# Shaping a nanobody around a loop of PemK

A phenylalanine in a loop of the growth inhibitor PemK is the centerpiece of this site, contacted by all three binding loops (CDRs) of a nanobody. All structures and outcomes described here are computed, and none comes from an experiment.

Target sequence: MKFVRGMIVVGAGKGDFSGKPRPFLIVRSDLFADHATISLCPLTSVISGTNLFRVSLEASAETGLFRDSEIQIDKVDTLDRNKIVKIIGTIPITTMTRVDDALRRWLEL

Starting nanobody sequence: QLQLVESGGGLVQAGGSMRLSCAASRNIADYAVGWHRQAPGKQRELVAKIVDGEITYADSVKGRFTISRDNTKNTVYLQMNSLKVEDTAVYYCAAGKNGMIWDYWGQGTQVTVSS

Numbering runs sequentially along each chain, without an antibody scheme. The central phenylalanine is the target's Phe66. Each step tests a binder mutation against the reference, meaning the best design so far, and only mutations that improve on it are carried forward.

## CDR3 and the target's central loop

Step 1. The binder's Gly96, in CDR3, only grazes target Phe66. Does Gly96Leu strengthen or weaken the predicted complex?

Result: It weakens it greatly. No reliable bound arrangement emerges, possibly because there is little room here for a side chain.

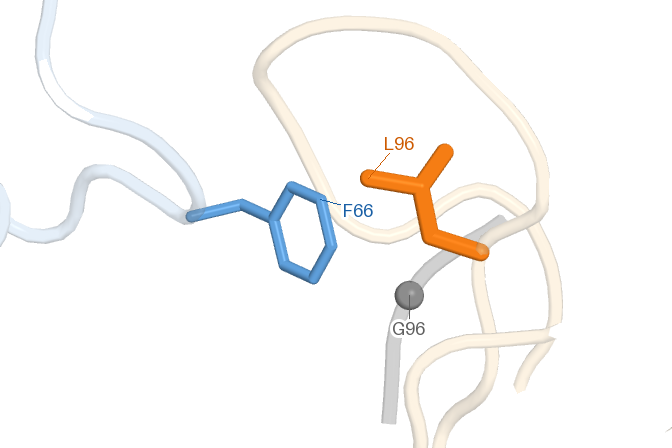
Gly96Leu near target Phe66, with the old residue gray, the new one orange and the target blue. Each close-up shows one of several predicted models, with close polar atoms joined by dashes; the text counts only contacts that most of the models share.

Step 2. The binder's Met100 rests against target Pro23, Leu43, Thr44 and Ser45, and shares a backbone hydrogen bond with Phe66. Does Met100Trp make the association less stable?

Result: Yes, it is predicted to be less stable. The variant cannot be placed with confidence, and tryptophan's rigid rings may not fit where flexible methionine does.

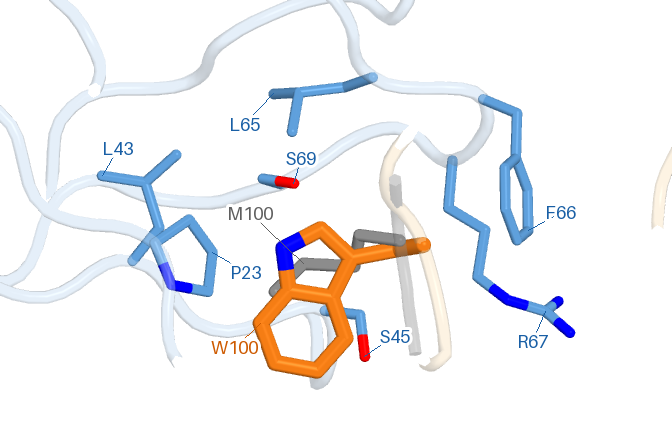
Met100Trp with target Pro23, Leu43, Ser45 and Phe66.

Step 3. The binder's Asn98 lightly brushes target Lys20. What does Asn98Asp mean for binding?

Result: Predicted binding is essentially unaltered, so asparagine stays. Aspartate makes no lasting target contact and may be too short to pair with the lysine.

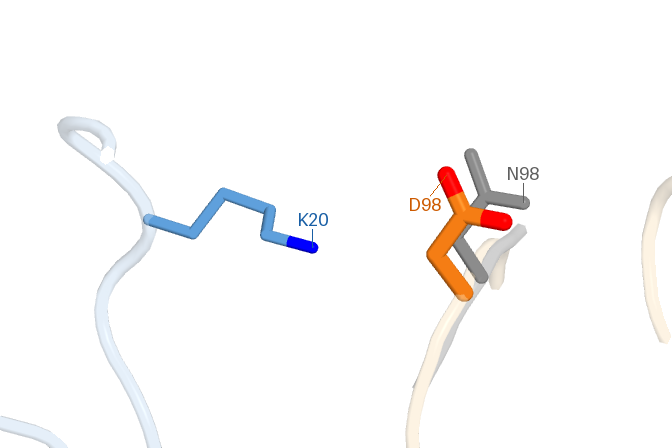
Asn98Asp with target Lys20.

Step 4. Met100Tyr puts an aromatic ring in place of the methionine lying against target Pro23 and Leu43 through Ser45. Is this variant at least as good as the reference?

Result: No, its predicted binding falls short. No dependable pose is found, which suggests, as with tryptophan, that a bulky ring suits this position poorly.

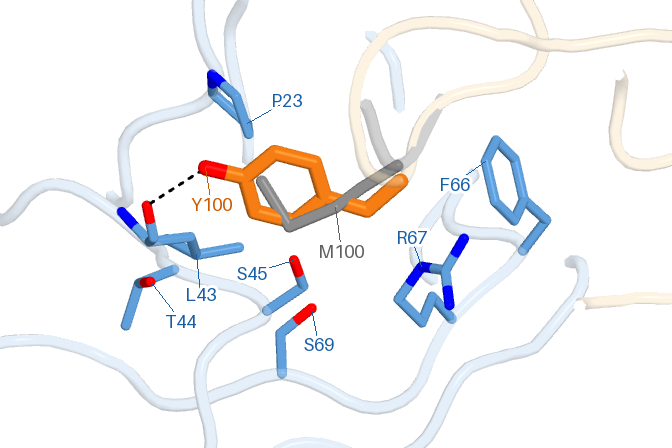
Met100Tyr with target Pro23, Leu43, Thr44 and Ser45.

Step 5. Met100Ser exchanges the same methionine, with its packing around target Pro23 and Leu43, for a small polar residue. Does it strengthen or weaken the modelled complex?

Result: It strengthens it, and Met100Ser enters the reference. Serine keeps the backbone bond to target Phe66, lies against Phe66 and Arg67, and hydrogen-bonds to Arg67. Binder Val51 gains contact with that arginine, while binder Gly99 loses its backbone bond to it. A close polar fit to the loop seems to outweigh methionine's packing.

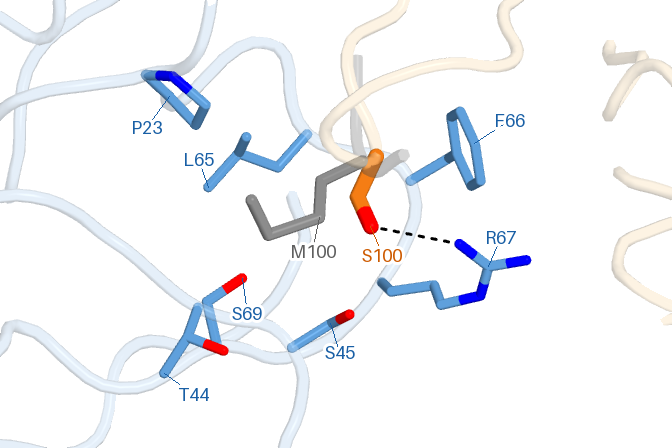
Met100Ser with target Pro23, Ser45, Phe66 and Arg67.

Step 6. The binder's Ser100 now hydrogen-bonds to target Phe66 and Arg67. Does Ser100Thr make the association less stable?

Result: Yes, computed stability drops. Threonine contacts target Ser45, Leu65 and Arg67 but lacks serine's hydrogen bond to Arg67. Binder Gly99 regains its bond, while binder Trp102 loses its packing against target Gly64 and Leu65. The added methyl branch may shift how CDR3 sits.

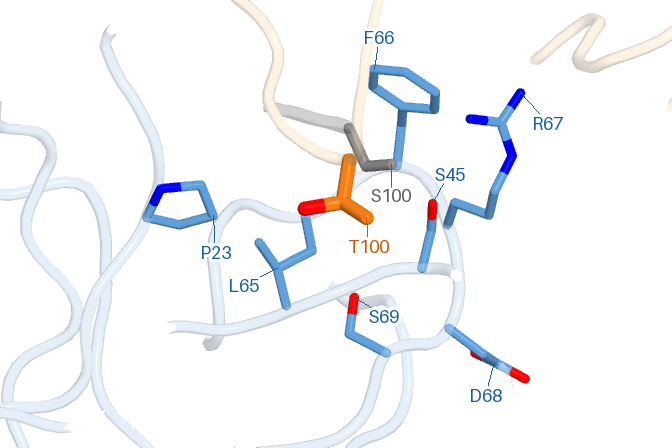
Ser100Thr with target Ser45, Leu65, Phe66 and Arg67.

Step 7. Ser100Asn puts an amide where serine meets target Phe66 and Arg67. What is the consequence for binding?

Result: Predicted binding is about the same, and serine stays. Asparagine hydrogen-bonds to target Ser69 and the backbone of Phe66 and Arg67, though binder Val51 loses contact with the arginine. These changes may roughly cancel.

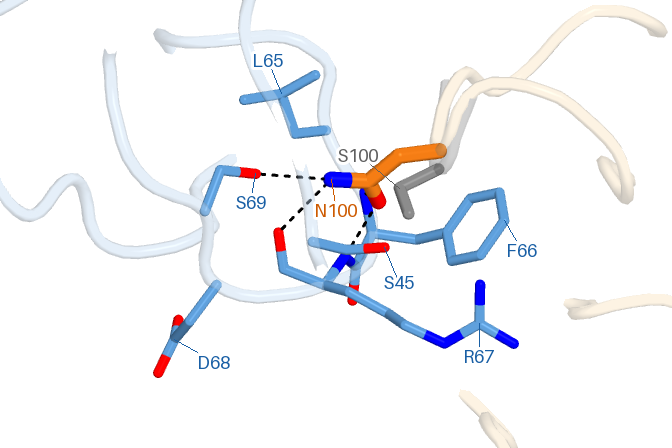
Ser100Asn with target Phe66, Arg67 and Ser69.

Step 8. Ser100Ile replaces the serine bonded to target Phe66 and Arg67 with a branched hydrophobic residue. Does the variant at least match the reference?

Result: No, it is predicted to fall short. Isoleucine reaches target Pro23, Leu43 and Ser45, much as methionine does, but gives up serine's hydrogen bond to Arg67. Binder His36, in the framework, leaves target Ala61, and binder Trp102 loses its backbone bond to target Gly64. As with threonine, branching near the backbone may unsettle the loop.

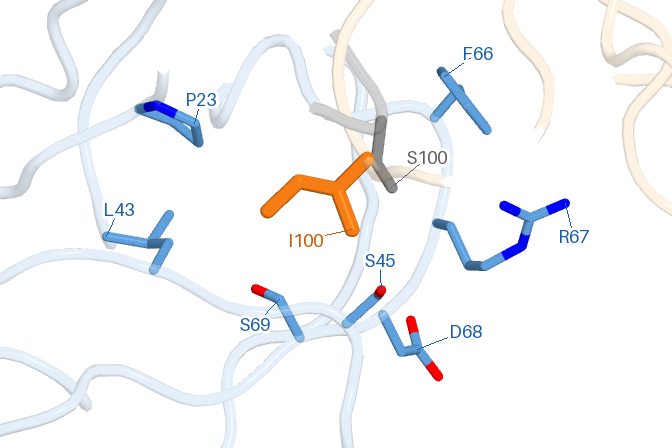
Ser100Ile with target Pro23, Leu43, Ser45 and Arg67.

## CDR2 and the target's Arg67

Step 9. The binder's Asp52 forms a salt bridge with target Arg67. Does Asp52Trp strengthen or weaken the complex?

Result: It sharply weakens the predicted complex. Tryptophan lies against target Phe66 and Arg67, but that contact apparently cannot replace the charge pair.

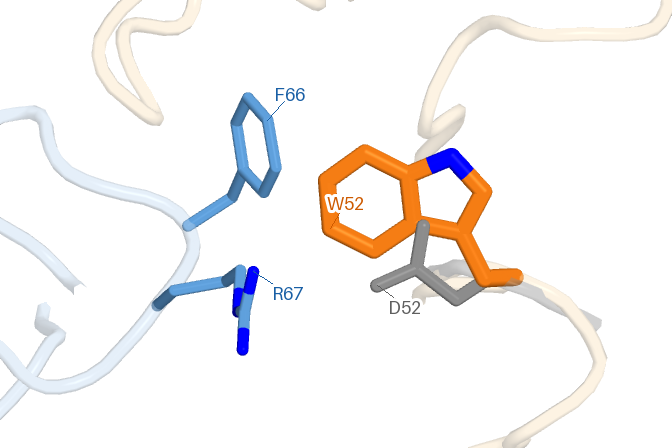
Asp52Trp with target Phe66 and Arg67.

Step 10. The binder's Val51 nestles against target Phe66 and Arg67. Does Val51Glu make the association less stable?

Result: Yes, it is expected to be far less stable. No convincing bound structure emerges. Even with an arginine nearby, burying a charge beside the phenyl ring is probably costly.

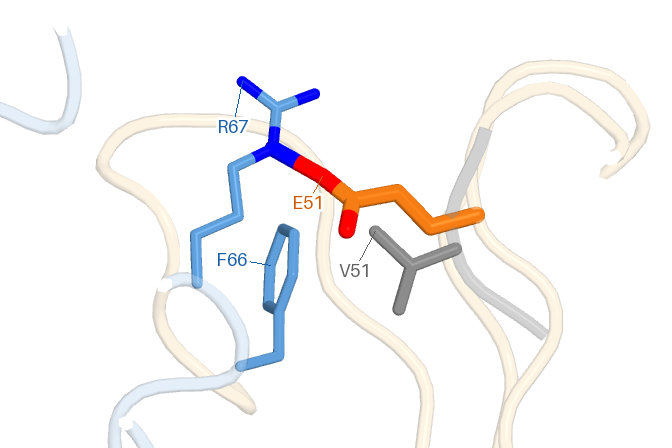
Val51Glu with target Phe66 and Arg67.

## Around the ring of the target's Phe66

Step 11. Gly96Lys adds a long, charged side chain where glycine just skims target Phe66. How does binding respond?

Result: Predicted binding is greatly reduced, with no trustworthy pose. Since leucine and lysine both fare badly, glycine's small size or backbone freedom is probably what matters.

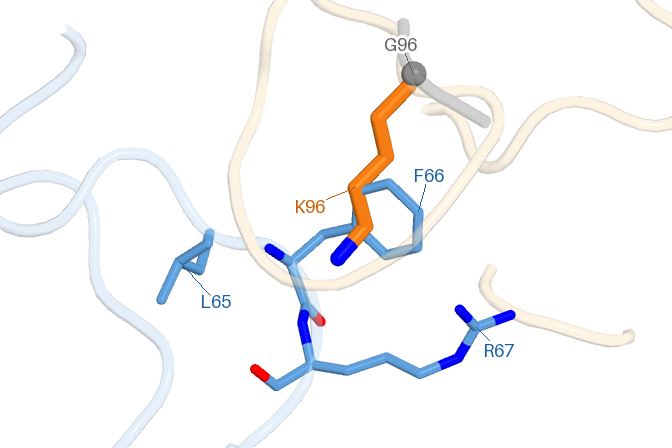
Gly96Lys laid onto the reference's pose, with target Leu65, Phe66 and Arg67.

Step 12. The binder's Trp102, in CDR3, covers target Gly64, Leu65 and Phe66 and shares a backbone hydrogen bond with Gly64. Does Trp102Val clear the bar set by the reference?

Result: No, its computed binding falls far short. The variant finds no reliable placement, plausibly because valine cannot span the surface that tryptophan covers.

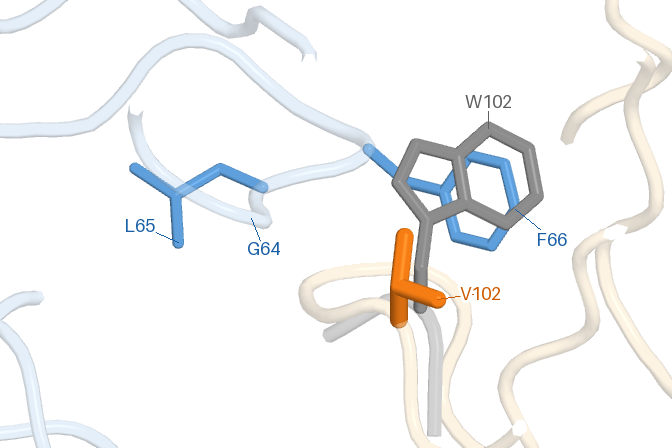
Trp102Val with target Gly64, Leu65 and Phe66.

Step 13. The binder's Lys97, in CDR3, makes only glancing contact with target Phe66. Does Lys97Val strengthen or weaken the modelled complex?

Result: It weakens it. Valine's contact is just as faint, so the cause may be indirect. Binder His36, Val51 and Ser100 lose packing against target Ala61, Arg67 and Phe66, respectively, although binder Gly99 and Ser100 gain other contacts with the loop.

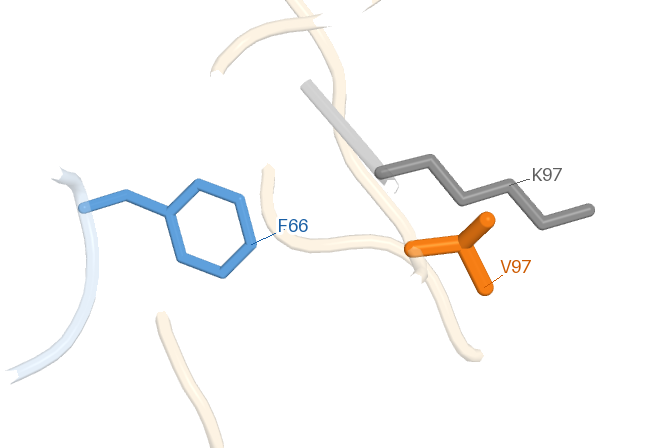
Lys97Val with target Phe66.

Step 14. The binder's Ala32, in CDR1, sits against target Phe66. Does Ala32Val make the association less stable?

Result: Yes, predicted stability falls. Valine still meets the phenylalanine, but the surrounding contacts rearrange as they do with Lys97Val. The extra bulk may nudge the nanobody into a poorer fit.

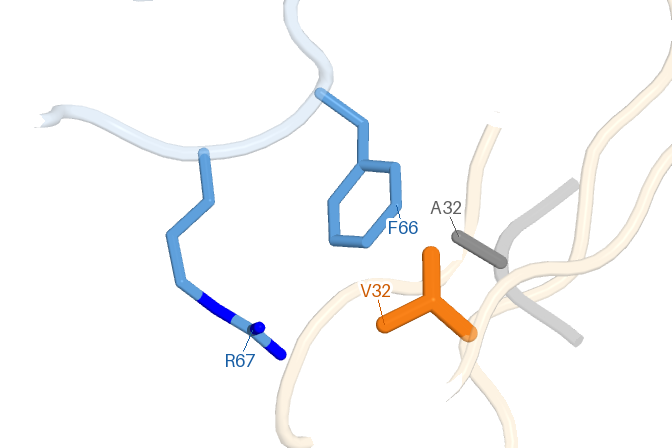
Ala32Val with target Phe66 and Arg67.

## CDR3 and the target's lysines

Step 15. Asn98Glu places a longer, acidic side chain where asparagine hardly reaches target Lys20. What is the effect on binding?

Result: Predicted binding is enhanced, and Asn98Glu joins Met100Ser in the reference. Glutamate forms a salt bridge with target Lys20. Aspartate offers the same charge without a gain, so the extra reach likely matters.

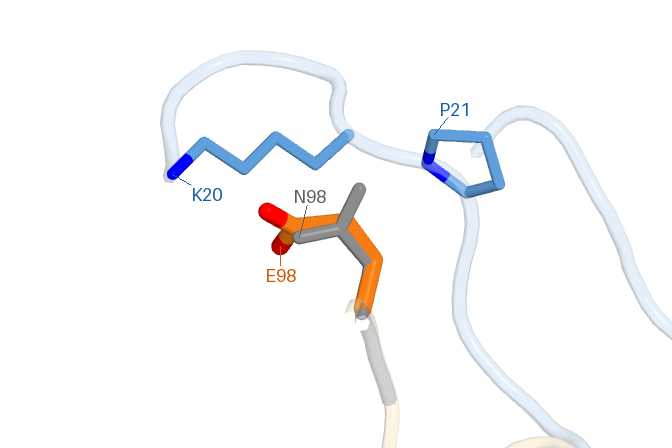
Asn98Glu with target Lys20 and Pro21.

Step 16. The binder's Asp103 holds target Lys86 through a salt bridge and a backbone hydrogen bond. Is the Asp103Tyr variant at least as good as the reference?

Result: Yes, it is predicted to surpass it, and the mutation is kept. Tyrosine retains the backbone bond and lies against the lysine. Packing along lysine's hydrocarbon stem may be worth more here than pairing with its charge.

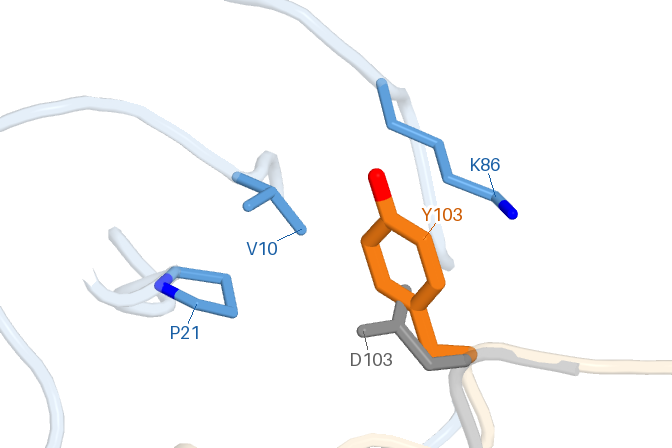
Asp103Tyr with target Val10, Pro21 and Lys86.

## The whole interface

The best design of the series combines Asn98Glu, Met100Ser and Asp103Tyr. Its predicted binding is far better than that of the starting nanobody, and its interface is modelled with confidence. In this model, binder Glu98 rests against target Pro21 and the salt bridge to Lys20 is not evident, so that pairing is uncertain.

Final nanobody sequence: QLQLVESGGGLVQAGGSMRLSCAASRNIADYAVGWHRQAPGKQRELVAKIVDGEITYADSVKGRFTISRDNTKNTVYLQMNSLKVEDTAVYYCAAGKEGSIWYYWGQGTQVTVSS

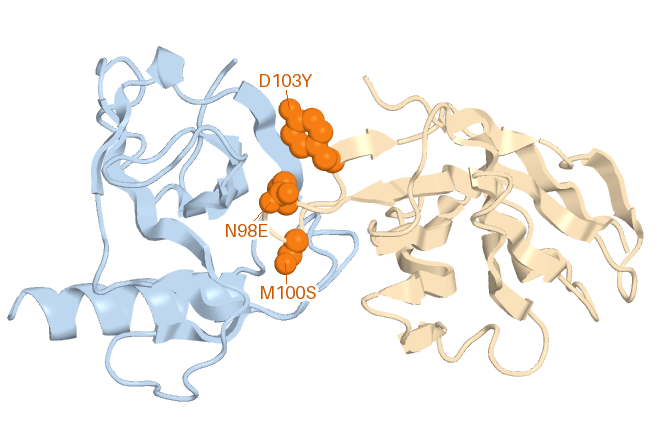
The final complex, with the target pale blue, the binder pale orange and the side chains changed by Asn98Glu, Met100Ser and Asp103Tyr as orange spheres.

The predictions favor a binder that encloses target Phe66 with a small Ala32, a hydrophobic Val51 and a broad aromatic Trp102, while keeping glycine at position 96. Binder Lys49 bonds to that phenylalanine's backbone, binder His36 meets target Ala61, and binder Ile101 covers target Val10, Pro21, Pro23 and Ile88, though no step varies these positions.

Target Arg67 is best served by the binder's acidic Asp52 and a compact polar residue at position 100, either serine or asparagine. Toward the target's lysines, the models prefer glutamate at binder position 98 and tyrosine at 103.

In the binder, the predictions argue against aromatic or beta-branched residues at 100, added bulk at 32 or 96, a negative charge at 51, valine at 97 or 102, and trading the salt bridge at 52 for aromatic packing.